# Shaping an Antibody Interface on SarZ

The target is the HTH-type transcriptional regulator SarZ from Lebetimonas, possibly a single domain of it.

Target sequence: MNLDIESFISLKLSNTLNTMRKVFNKAILEYDISSEQYIVLKLINEKKLTPTKIADILNKDKAAITRFINALEHKKLIKKENFIDKRSYKIVITEKGKTVLKDIDNIVLKFRKKIEKNISKEKIECLFEVLAKIEKIMKD

Starting antibody Fv, with heavy (HC) and light (LC) chains each numbered sequentially: VH: EVQLQQSGPELVKPGASVKMSCKASGYNFTKYEMHWVKQKPGQGLEWIGYIFPGDGDTKYNEKFKGKATLTSDKSSSTAYMELSSLTSEDSAVYYCAREPSLAYWGQGTLVTVSA VL: DIVMTQSPATLSVTPGDRVSLSCRASQSVVDELHWYRQKSHESPRLLIKYASMLQSGIPSRFSGSGSGSDFTLSINSVEPEDVGVYYCQNDEGGVLTFGSGTKLEIK

Predicted structure:
């Protein structure tokens, strides 16, 4: 059995992901935000999550998420609202943040539609199923 | 087209003050922080501070508090930096640069402090 | 305070070489890491923002990678015009910290 590098699943996934990121990064270049900051902003808006929950979802430590939150706050995309006891706070997206999120969501939807126009729904569903199985196998 | 045009070189004596300018064009001056950066000859970049022209908010590197004063004039779209009590350690090129990610830089103002 | 450590201090290369420049933060900066090149007698020029986002007008031979505290700027085939000093820079809530720089020169 030959281990041809062109048969490596991990290399194909990495190359695909890198290509998608490069195109996406170019498309959002005019917004003062990284793709990962966009994901954090989206989580804040849609799920009303605490910093601890965001850290769990993204598999990052809480200090890293706090730095993301501080960056987004400095850019005025979110704000912190203190409760009466002042030992806790709630993170709320701003109107500027909603506008940025909406604009970038539209870019994501455009890319998704381009993929769906050229690849059948059945193949995309099969891809998701295969990726989920690979992930489970590697955890065992 | 975003442009940052800085004032010309300054030759000054120790103990004096100097005020330099950074005239912005091609964007809404009140919407972005203007940062200032020091570079001594043959050395690296050192952040001084910023001003947000929209409300005049400033933040300084602790090292430059009392040395540098940042102001701006909305009507002329110009940011200013004044350096006080000049010494030979203040001889450098000073840049203005606009956020985000300091994508736009002025050409630099050379300050030479000489007895 | 965040300290940005760049290595090597000087890198001498032959045109066509692939080179990598290192930037290490004293604590995690996540992705608030930007790269500049300064040619002799010129203002710094932004190359890469947010660790890996290539700035418009910058040649594709430049790329950035890393997150957290360890970052790399790569040039996959150095050209003579790439000589200069390369700086990494962190932005923490509007407070900027520059690395010490890596001088790239042609031998």
């Amino acid at each position: 059995m030959n281990l041809d590098i062109e048969s490596f699943i991990s290399l194909k996934l990495s190359n695909t992901l890198n290509t998608m990121r490069k195109v996406f990064n170019k498309a959002i270049l005019e917004y003062d935000i990284s793709s990962e900051q966009y994901i954090v902003l989206k989580l804040i808006n849609e799920k009303k999550l605490t910093p601890t929950k965001i850290a769990d979802i993204l598999n990052k430590d809480k200090a890293a998420i706090t730095r993301f939150i501080n960056a987004l706050e400095h850019k005025k995309l979110i704000k912190k609202e203190n409760f009466i006891d002042k030992r806790s706070y709630k993170i709320v997206i701003t109107e500027k943040g909603k506008t940025v999120l909406k604009d970038i969501d539209n870019i994501v939807l455009k890319f998704r539609k381009k993929i769906e126009k050229n690849i059948s729904k059945e193949k995309i569903e099969c891809l998701f199923e295969v990726l989920a199985k690979i992930e489970k196998i590697m955890k065992d | 087209e975003v442009q940052l045009q800085q004032s010309g070189p300054e030759l000054v004596k120790p103990g004096a003050s100097v005020k330099m300018s950074c005239k912005a064009s091609g964007y809404n001056f009140t919407k972005y922080e203007m940062h200032w950066v020091k570079q001594k000859p043959g050395q690296g970049l050192e952040w001084i501070g910023y001003i947000f022209p929209g409300d005049g908010d400033t933040k300084y590197n602790e090292k430059f508090k009392g040395k540098a004063t940042l102001t701006s004039d909305k009507s002329s779209s110009t940011a200013y930096m004044e350096l006080s009590s000049l010494t030979s350690e203040d001889s450098a090129v000073y840049y203005c640069a606009r956020e985000p990610s300091l994508a736009y830089w002025g050409q630099g103002t050379l300050v030479t402090v000489s007895a | 305070d965040i300290v940005m450590t760049q290595s090597p201090a000087t890198l001498s290369v032959t045109p066509g070489d692939r080179v990598s420049l290192s930037c290490r933060a004293s604590q995690s900066v996540v992705d608030e890491l930007h790269w500049y090149r300064q040619k002799s007698h010129e203002s710094p020029r932004l190359l890469i923002k947010y660790a890996s986002m290539l700035q418009s007008g910058i040649p594709s031979r430049f790329s950035g990678s890393g997150s957290g505290s360890d970052f790399t700027l790569s040039i996959n085939s150095v050209e003579p015009e790439d000589v200069g000093v390369y700086y990494c820079q962190n932005d923490e809530g509007g407070v900027l910290t520059f690395g010490s720089g890596t001088k790239l020169e042609i031998k």

Every structure and outcome described here is a prediction, and none rests on a binding measurement.

## CDR-L1 and CDR-H1

LC E32D is predicted to destabilize the complex relative to the starting design, the initial reference. In CDR-L1, LC Glu32 hydrogen-bonds to the target's Gln37, rests against Ala71 and forms a salt bridge with Lys75. Aspartate keeps the charge but is one methylene shorter, so it may not reach these partners. The mutant cannot be placed reliably on the target, leaving that explanation unconfirmed.

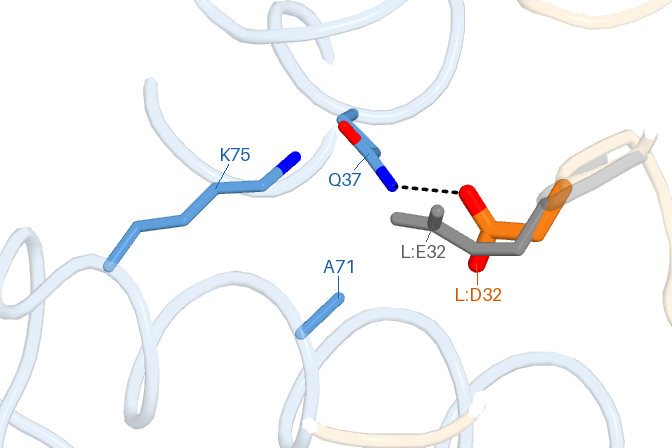
LC E32D beside target Gln37, Ala71 and Lys75, with the old side chain in gray, the new in orange and target residues in blue. Throughout, dashed lines are the polar contacts of just the one model drawn; only those that persist from model to model count as bonds in the text.

HC E33A is predicted to boost binding. This CDR-H1 glutamate hydrogen-bonds to the target's His74, whereas alanine makes no lasting contact. Nearby, HC Phe52 now packs against target Lys76, and HC Asp55 and Asp57 form salt bridges with it. Those gains may outweigh the lost bond and the contacts given up by LC Asp31 (with target Gln37 and Phe68) and LC Tyr50 (with target Asp32). The mutant becomes the reference.

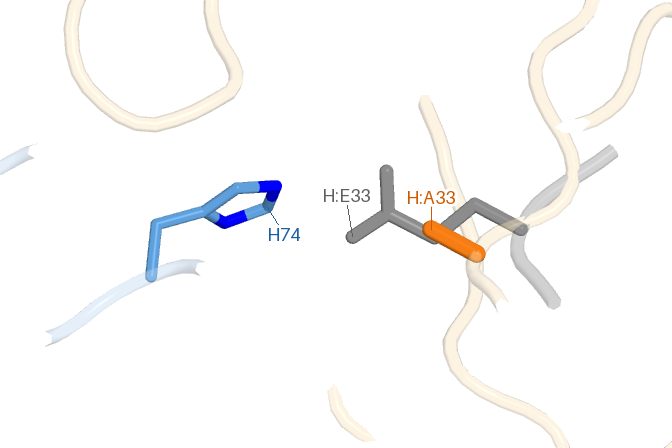
HC E33A beside target His74.

With LC E32P, predicted affinity decreases sharply, and no dependable binding mode emerges. Proline can reproduce neither the glutamate's hydrogen bond to target Gln37 nor its salt bridge with Lys75. Its ring also restricts the backbone and could distort CDR-L1.

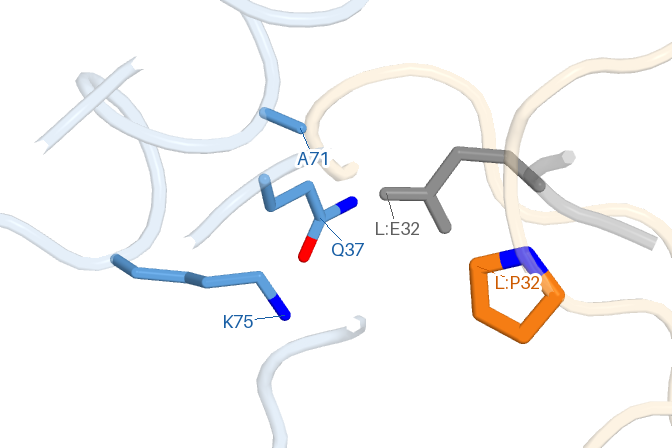
LC E32P beside target Gln37, Ala71 and Lys75.

LC D31F comes out far behind in the prediction. LC Asp31 hydrogen-bonds to the target's Ser34 but lies close to the like-charged Glu36. Phenylalanine would remove that repulsion, yet it cannot make the bond and needs much more room. The mutant's placement is uncertain, but the result suggests that a compact polar group suits this spot.

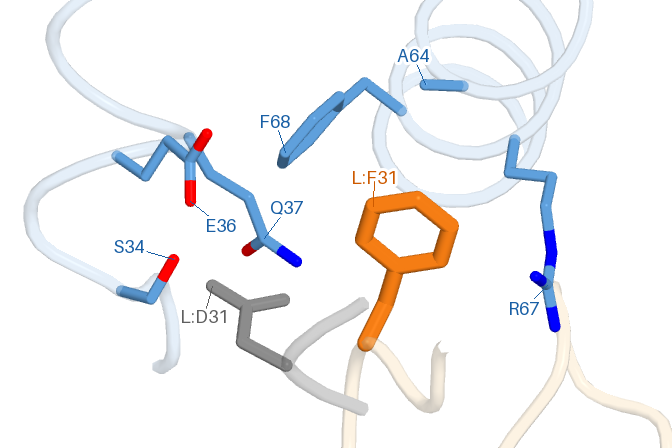
LC D31F beside target Ser34, Glu36, Gln37, Ala64, Arg67 and Phe68.

## Aromatic side chains of CDR-L2 and CDR-H2

Together, LC Y50D and LC G93Y are predicted to diminish binding greatly. LC Tyr50, in CDR-L2, lies against the target's Ile33 and Ser34 and hydrogen-bonds to Lys75, while LC Gly93, in CDR-L3, only grazes Asn70 and His74. Aspartate removes a broad packing surface and may bring negative charge near target Asp32; tyrosine could crowd the space the glycine leaves. With two edits and no reliable model, neither can be singled out.

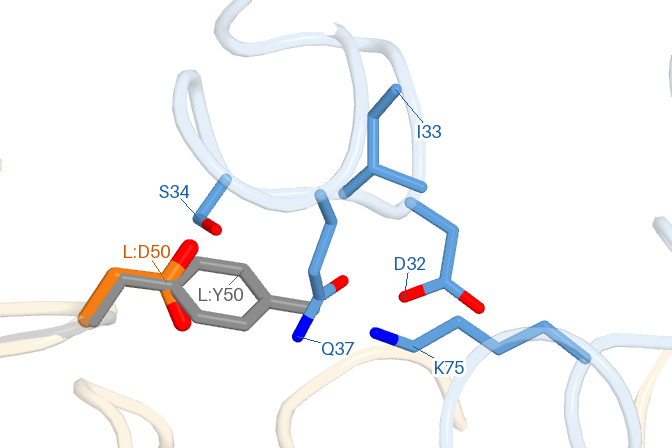
LC Y50D, with the mutant laid onto the earlier design's pose, beside target Asp32, Ile33, Ser34, Gln37 and Lys75.

HC Y50W is predicted to destabilize the complex. This CDR-H2 tyrosine packs against the target's His74. Tryptophan is also aromatic, but its larger double ring may not fit the same space. The mutant yields no trustworthy arrangement in which to check this.

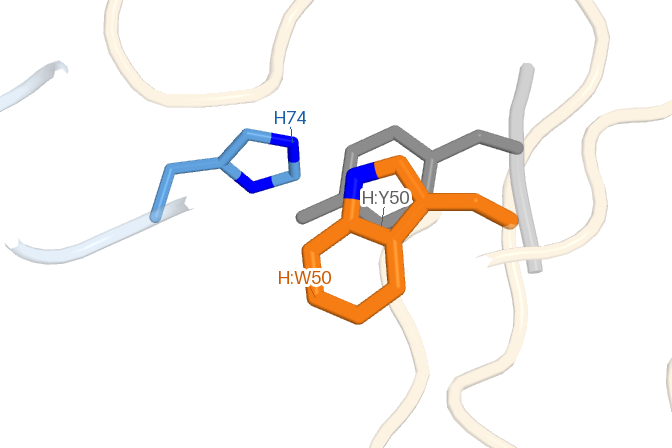
HC Y50W beside target His74.

The mutant combining HC F52Y, LC E92D and LC G93D comes out behind in the prediction. HC Tyr52 preserves the phenylalanine's packing on target His74 and Lys76 and adds a hydrogen bond to the His74 backbone. In CDR-L3, LC Asp92 retains the salt bridge with target Arg67 but loses the glutamate's packing against it, while LC Asp93 settles against Asn70. HC Ser101 and LC Tyr50 also gain contacts with target Asp32. These mostly favorable changes do not explain the outcome.

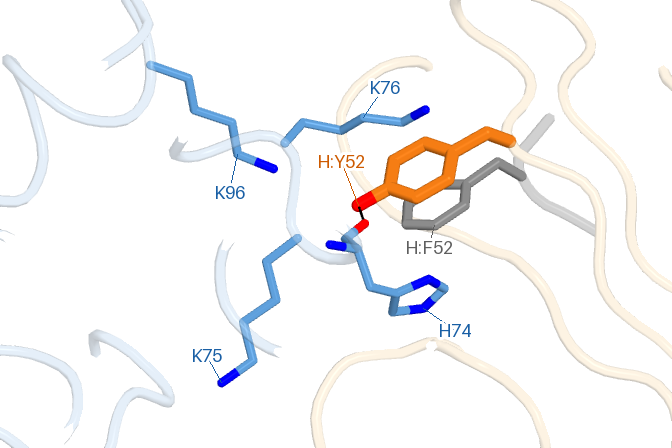
HC F52Y beside target His74, Lys75, Lys76 and Lys96.

## The target surface from Asn70 to Lys76

Predicted affinity decreases with LC E32S. Serine holds no stable contact with the target, so the hydrogen bond to Gln37 and the salt bridge with Lys75 disappear. New contacts, from LC Gln27 to target Arg67 and from LC Tyr50 to target Gln37, apparently fail to compensate. Alongside the aspartate and proline mutants, this suggests that the position needs both reach and negative charge.

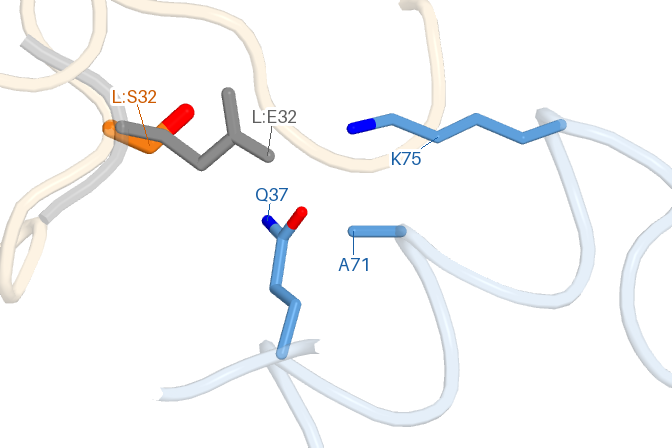
LC E32S beside target Gln37, Ala71 and Lys75.

LC G93R is predicted to diminish binding. Unlike the glycine, arginine packs against and hydrogen-bonds to the target's Asn70, and LC Asp31 regains its bond to target Gln37. However, the new positive charge sits near target Lys80, and HC Asp57 loses its salt bridge with target Lys76. These electrostatic costs may exceed the value of the added contacts.

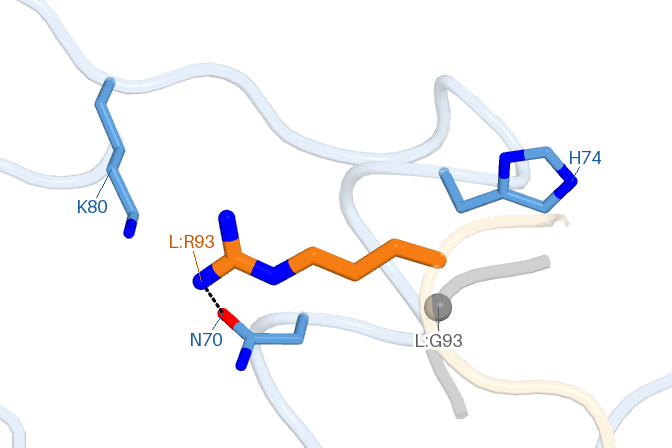
LC G93R beside target Asn70, His74 and Lys80.

Pairing LC E32D with LC G94V is predicted to destabilize the complex severely, and the binding mode is unresolved. Shortening LC Glu32 again puts its bonds to target Gln37 and Lys75 at risk. LC Gly94 just brushes target His74, and a branched valine could crowd it or strain CDR-L3. The drop is larger than for E32D alone, but the reference has since changed, so the valine's share is uncertain.

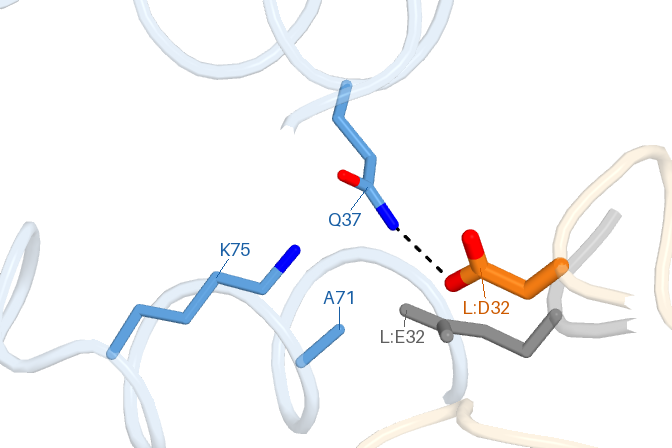
LC E32D beside target Gln37, Ala71 and Lys75.

HC F52H leaves predicted affinity essentially unchanged, and the reference stays. Histidine keeps the packing on target Lys76 but not on His74. Meanwhile, LC Glu32, Tyr50 and Glu92 pick up contacts with target Ala71, Asp32 and Asn70, respectively. A smaller, more polar ring seems adequate here.

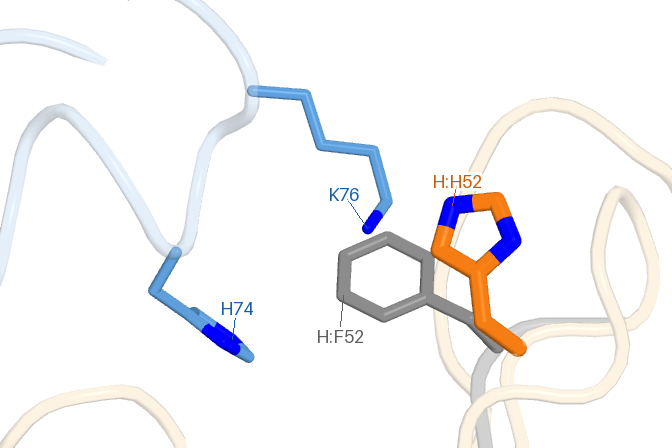
HC F52H beside target His74 and Lys76.

LC V29I with LC G93A comes out ahead in the prediction. In CDR-L1, isoleucine makes a glancing contact with target Arg67 where valine made none that persisted. LC Ala93 packs against target Asn70 and hydrogen-bonds to His74 through its backbone. LC Asp31 also recovers its bond to target Gln37, and LC Tyr50 its packing on target Asp32. A methyl group plausibly fills the gap without arginine's charge, although the two edits cannot be separated. Both enter the reference.

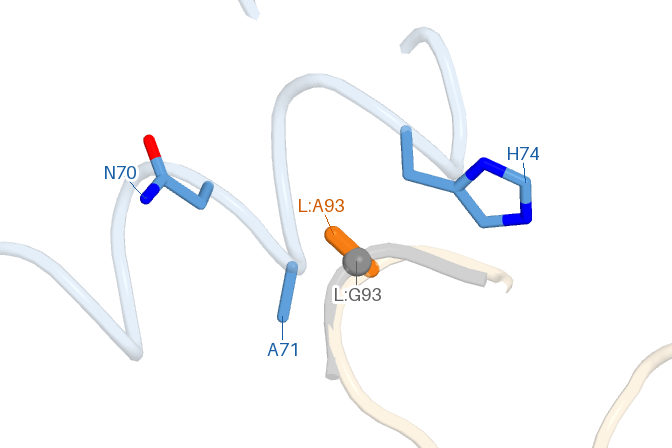
LC G93A beside target Asn70, Ala71 and His74.

## CDR-H1 and the light-chain loops

Predicted affinity increases when HC A33F, LC Q55M and LC V95I are combined. HC Phe33 lays its ring against target His74 and Lys76, which alanine did not engage. LC Met55, like the glutamine before it, only skims target Leu29, and neither residue at LC position 95 makes steady contact. The gain comes despite the loss of both heavy-chain salt bridges with target Lys76 and a backbone hydrogen bond from HC Lys31 to target Lys96. The new aromatic packing is a plausible cause, but no mutant isolates it. All three edits are carried forward.

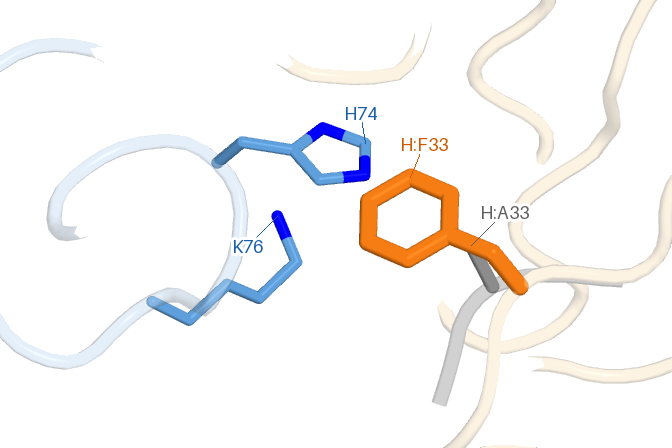
HC A33F beside target His74 and Lys76.

LC A51I is predicted to stabilize the complex, and this mutant becomes the reference. Neither alanine nor isoleucine at this CDR-L2 position has a persistent target contact, so the contacts offer no explanation. The larger side chain might support the neighboring loops from within the antibody.

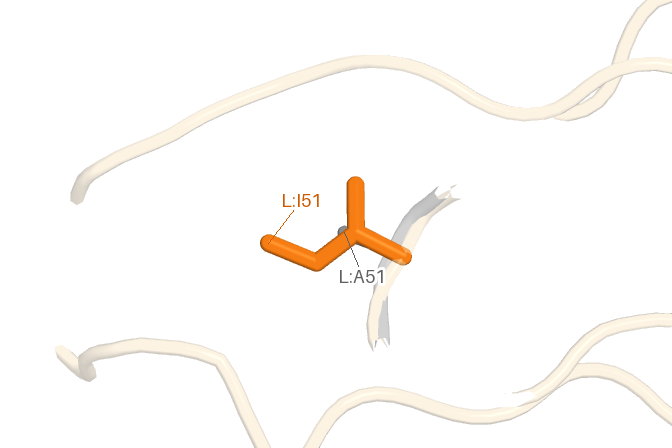
LC A51I, with no target residue close enough to be drawn.

LC V30E together with LC E92Y is predicted to diminish binding drastically. In CDR-L1, LC Val30 nestles against the target's Ala64, Arg67 and Phe68, while LC Glu92 forms a salt bridge with Arg67. The edits put a charge into a largely nonpolar patch and remove the arginine's existing acidic partner. Either could be costly, and the mutant's position on the target is too uncertain to tell which.

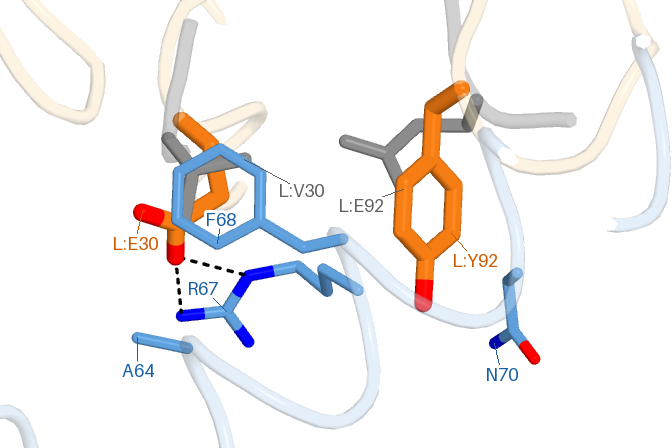
LC V30E and LC E92Y beside target Ala64, Arg67, Phe68 and Asn70.

LC L54M comes out about level in the prediction and is not kept. Both side chains at this CDR-L2 position make only marginal contact with target Leu29, although LC Tyr50 loses its packing on target Asp32. Exchanging similar hydrophobic residues at this edge seems to matter little.

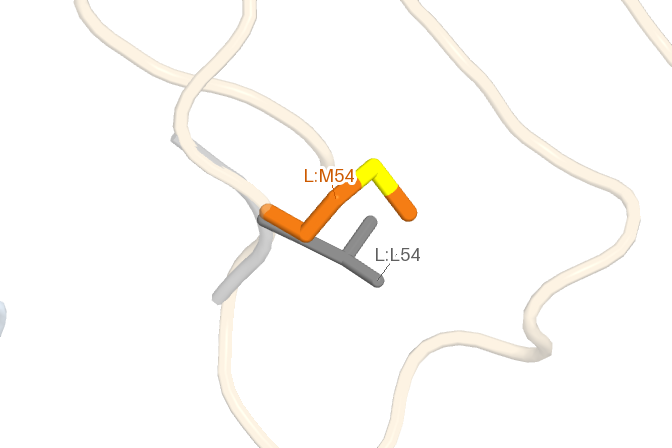
LC L54M, with no target residue close enough to be drawn.

The combination of HC F33L, LC E32T and LC M53T comes out behind in the prediction. HC Leu33 packs on target Lys75 and Lys76 instead of His74 and Lys76. LC Thr32 merely grazes the glutamate's three partners. In CDR-L2, LC Met53 spans target Asn25, Ile28 and Leu29, whereas threonine reaches only Asn25. HC Tyr50 and Phe52 gain contacts, but HC Glu99 and LC Ala93 lose their hydrogen bonds to target His74, and the alanine leaves Asn70. Shorter side chains probably cover the surface less well, though no single edit can be blamed.

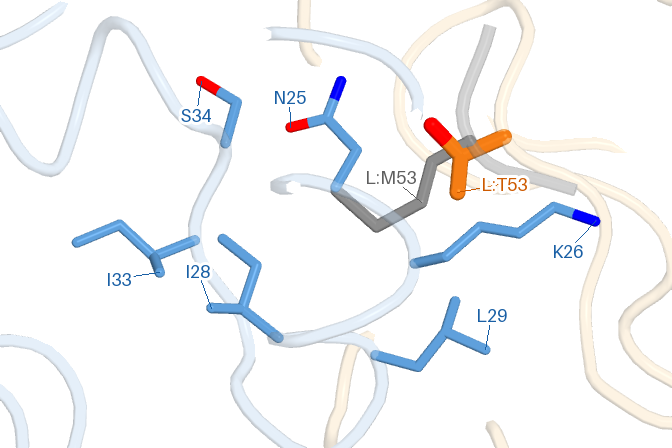
LC M53T beside target Asn25, Lys26, Ile28, Leu29, Ile33 and Ser34.

## The interface as a whole

The best design overall is the reference established by LC A51I. It differs from the start by HC E33F and LC V29I, A51I, Q55M, G93A and V95I. Its interface is modelled with confidence, and it comes out far ahead of the starting design in the prediction.

Final sequence: VH: EVQLQQSGPELVKPGASVKMSCKASGYNFTKYFMHWVKQKPGQGLEWIGYIFPGDGDTKYNEKFKGKATLTSDKSSSTAYMELSSLTSEDSAVYYCAREPSLAYWGQGTLVTVSA VL: DIVMTQSPATLSVTPGDRVSLSCRASQSIVDELHWYRQKSHESPRLLIKYISMLMSGIPSRFSGSGSGSDFTLSINSVEPEDVGVYYCQNDEAGILTFGSGTKLEIK

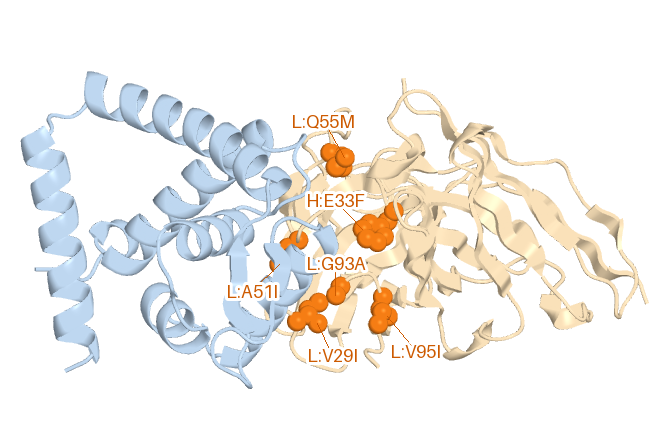
The whole final complex, with the target in pale blue, the binder in pale orange and side chains that differ from the start as orange spheres.

The predictions favor a light chain that carries most of the interface. The clearest preference is for a long acidic side chain at LC Glu32, reaching target Gln37 and Lys75. They also favor a compact polar LC Asp31 facing target Ser34 and Gln37. Combined edits give weaker support for nonpolar LC Val30 against target Phe68, acidic LC Glu92 against Arg67, aromatic LC Tyr50 over Asp32 to Ser34, and long, hydrophobic LC Met53 against Ile28 and Leu29.

Around target His74 and Lys76, the favored design presents single aromatic rings at HC positions 33, 50 and 52, with histidine tolerated at 52. It pairs a small, neutral LC Ala93 with target Asn70 and carries isoleucine at LC position 51, away from direct contact.

The predictions disfavor shortening LC Glu32, placing a bulky ring at LC position 31, enlarging HC Tyr50 to tryptophan, keeping glutamate at HC position 33, and pointing a positive charge from LC position 93 toward target Lys80.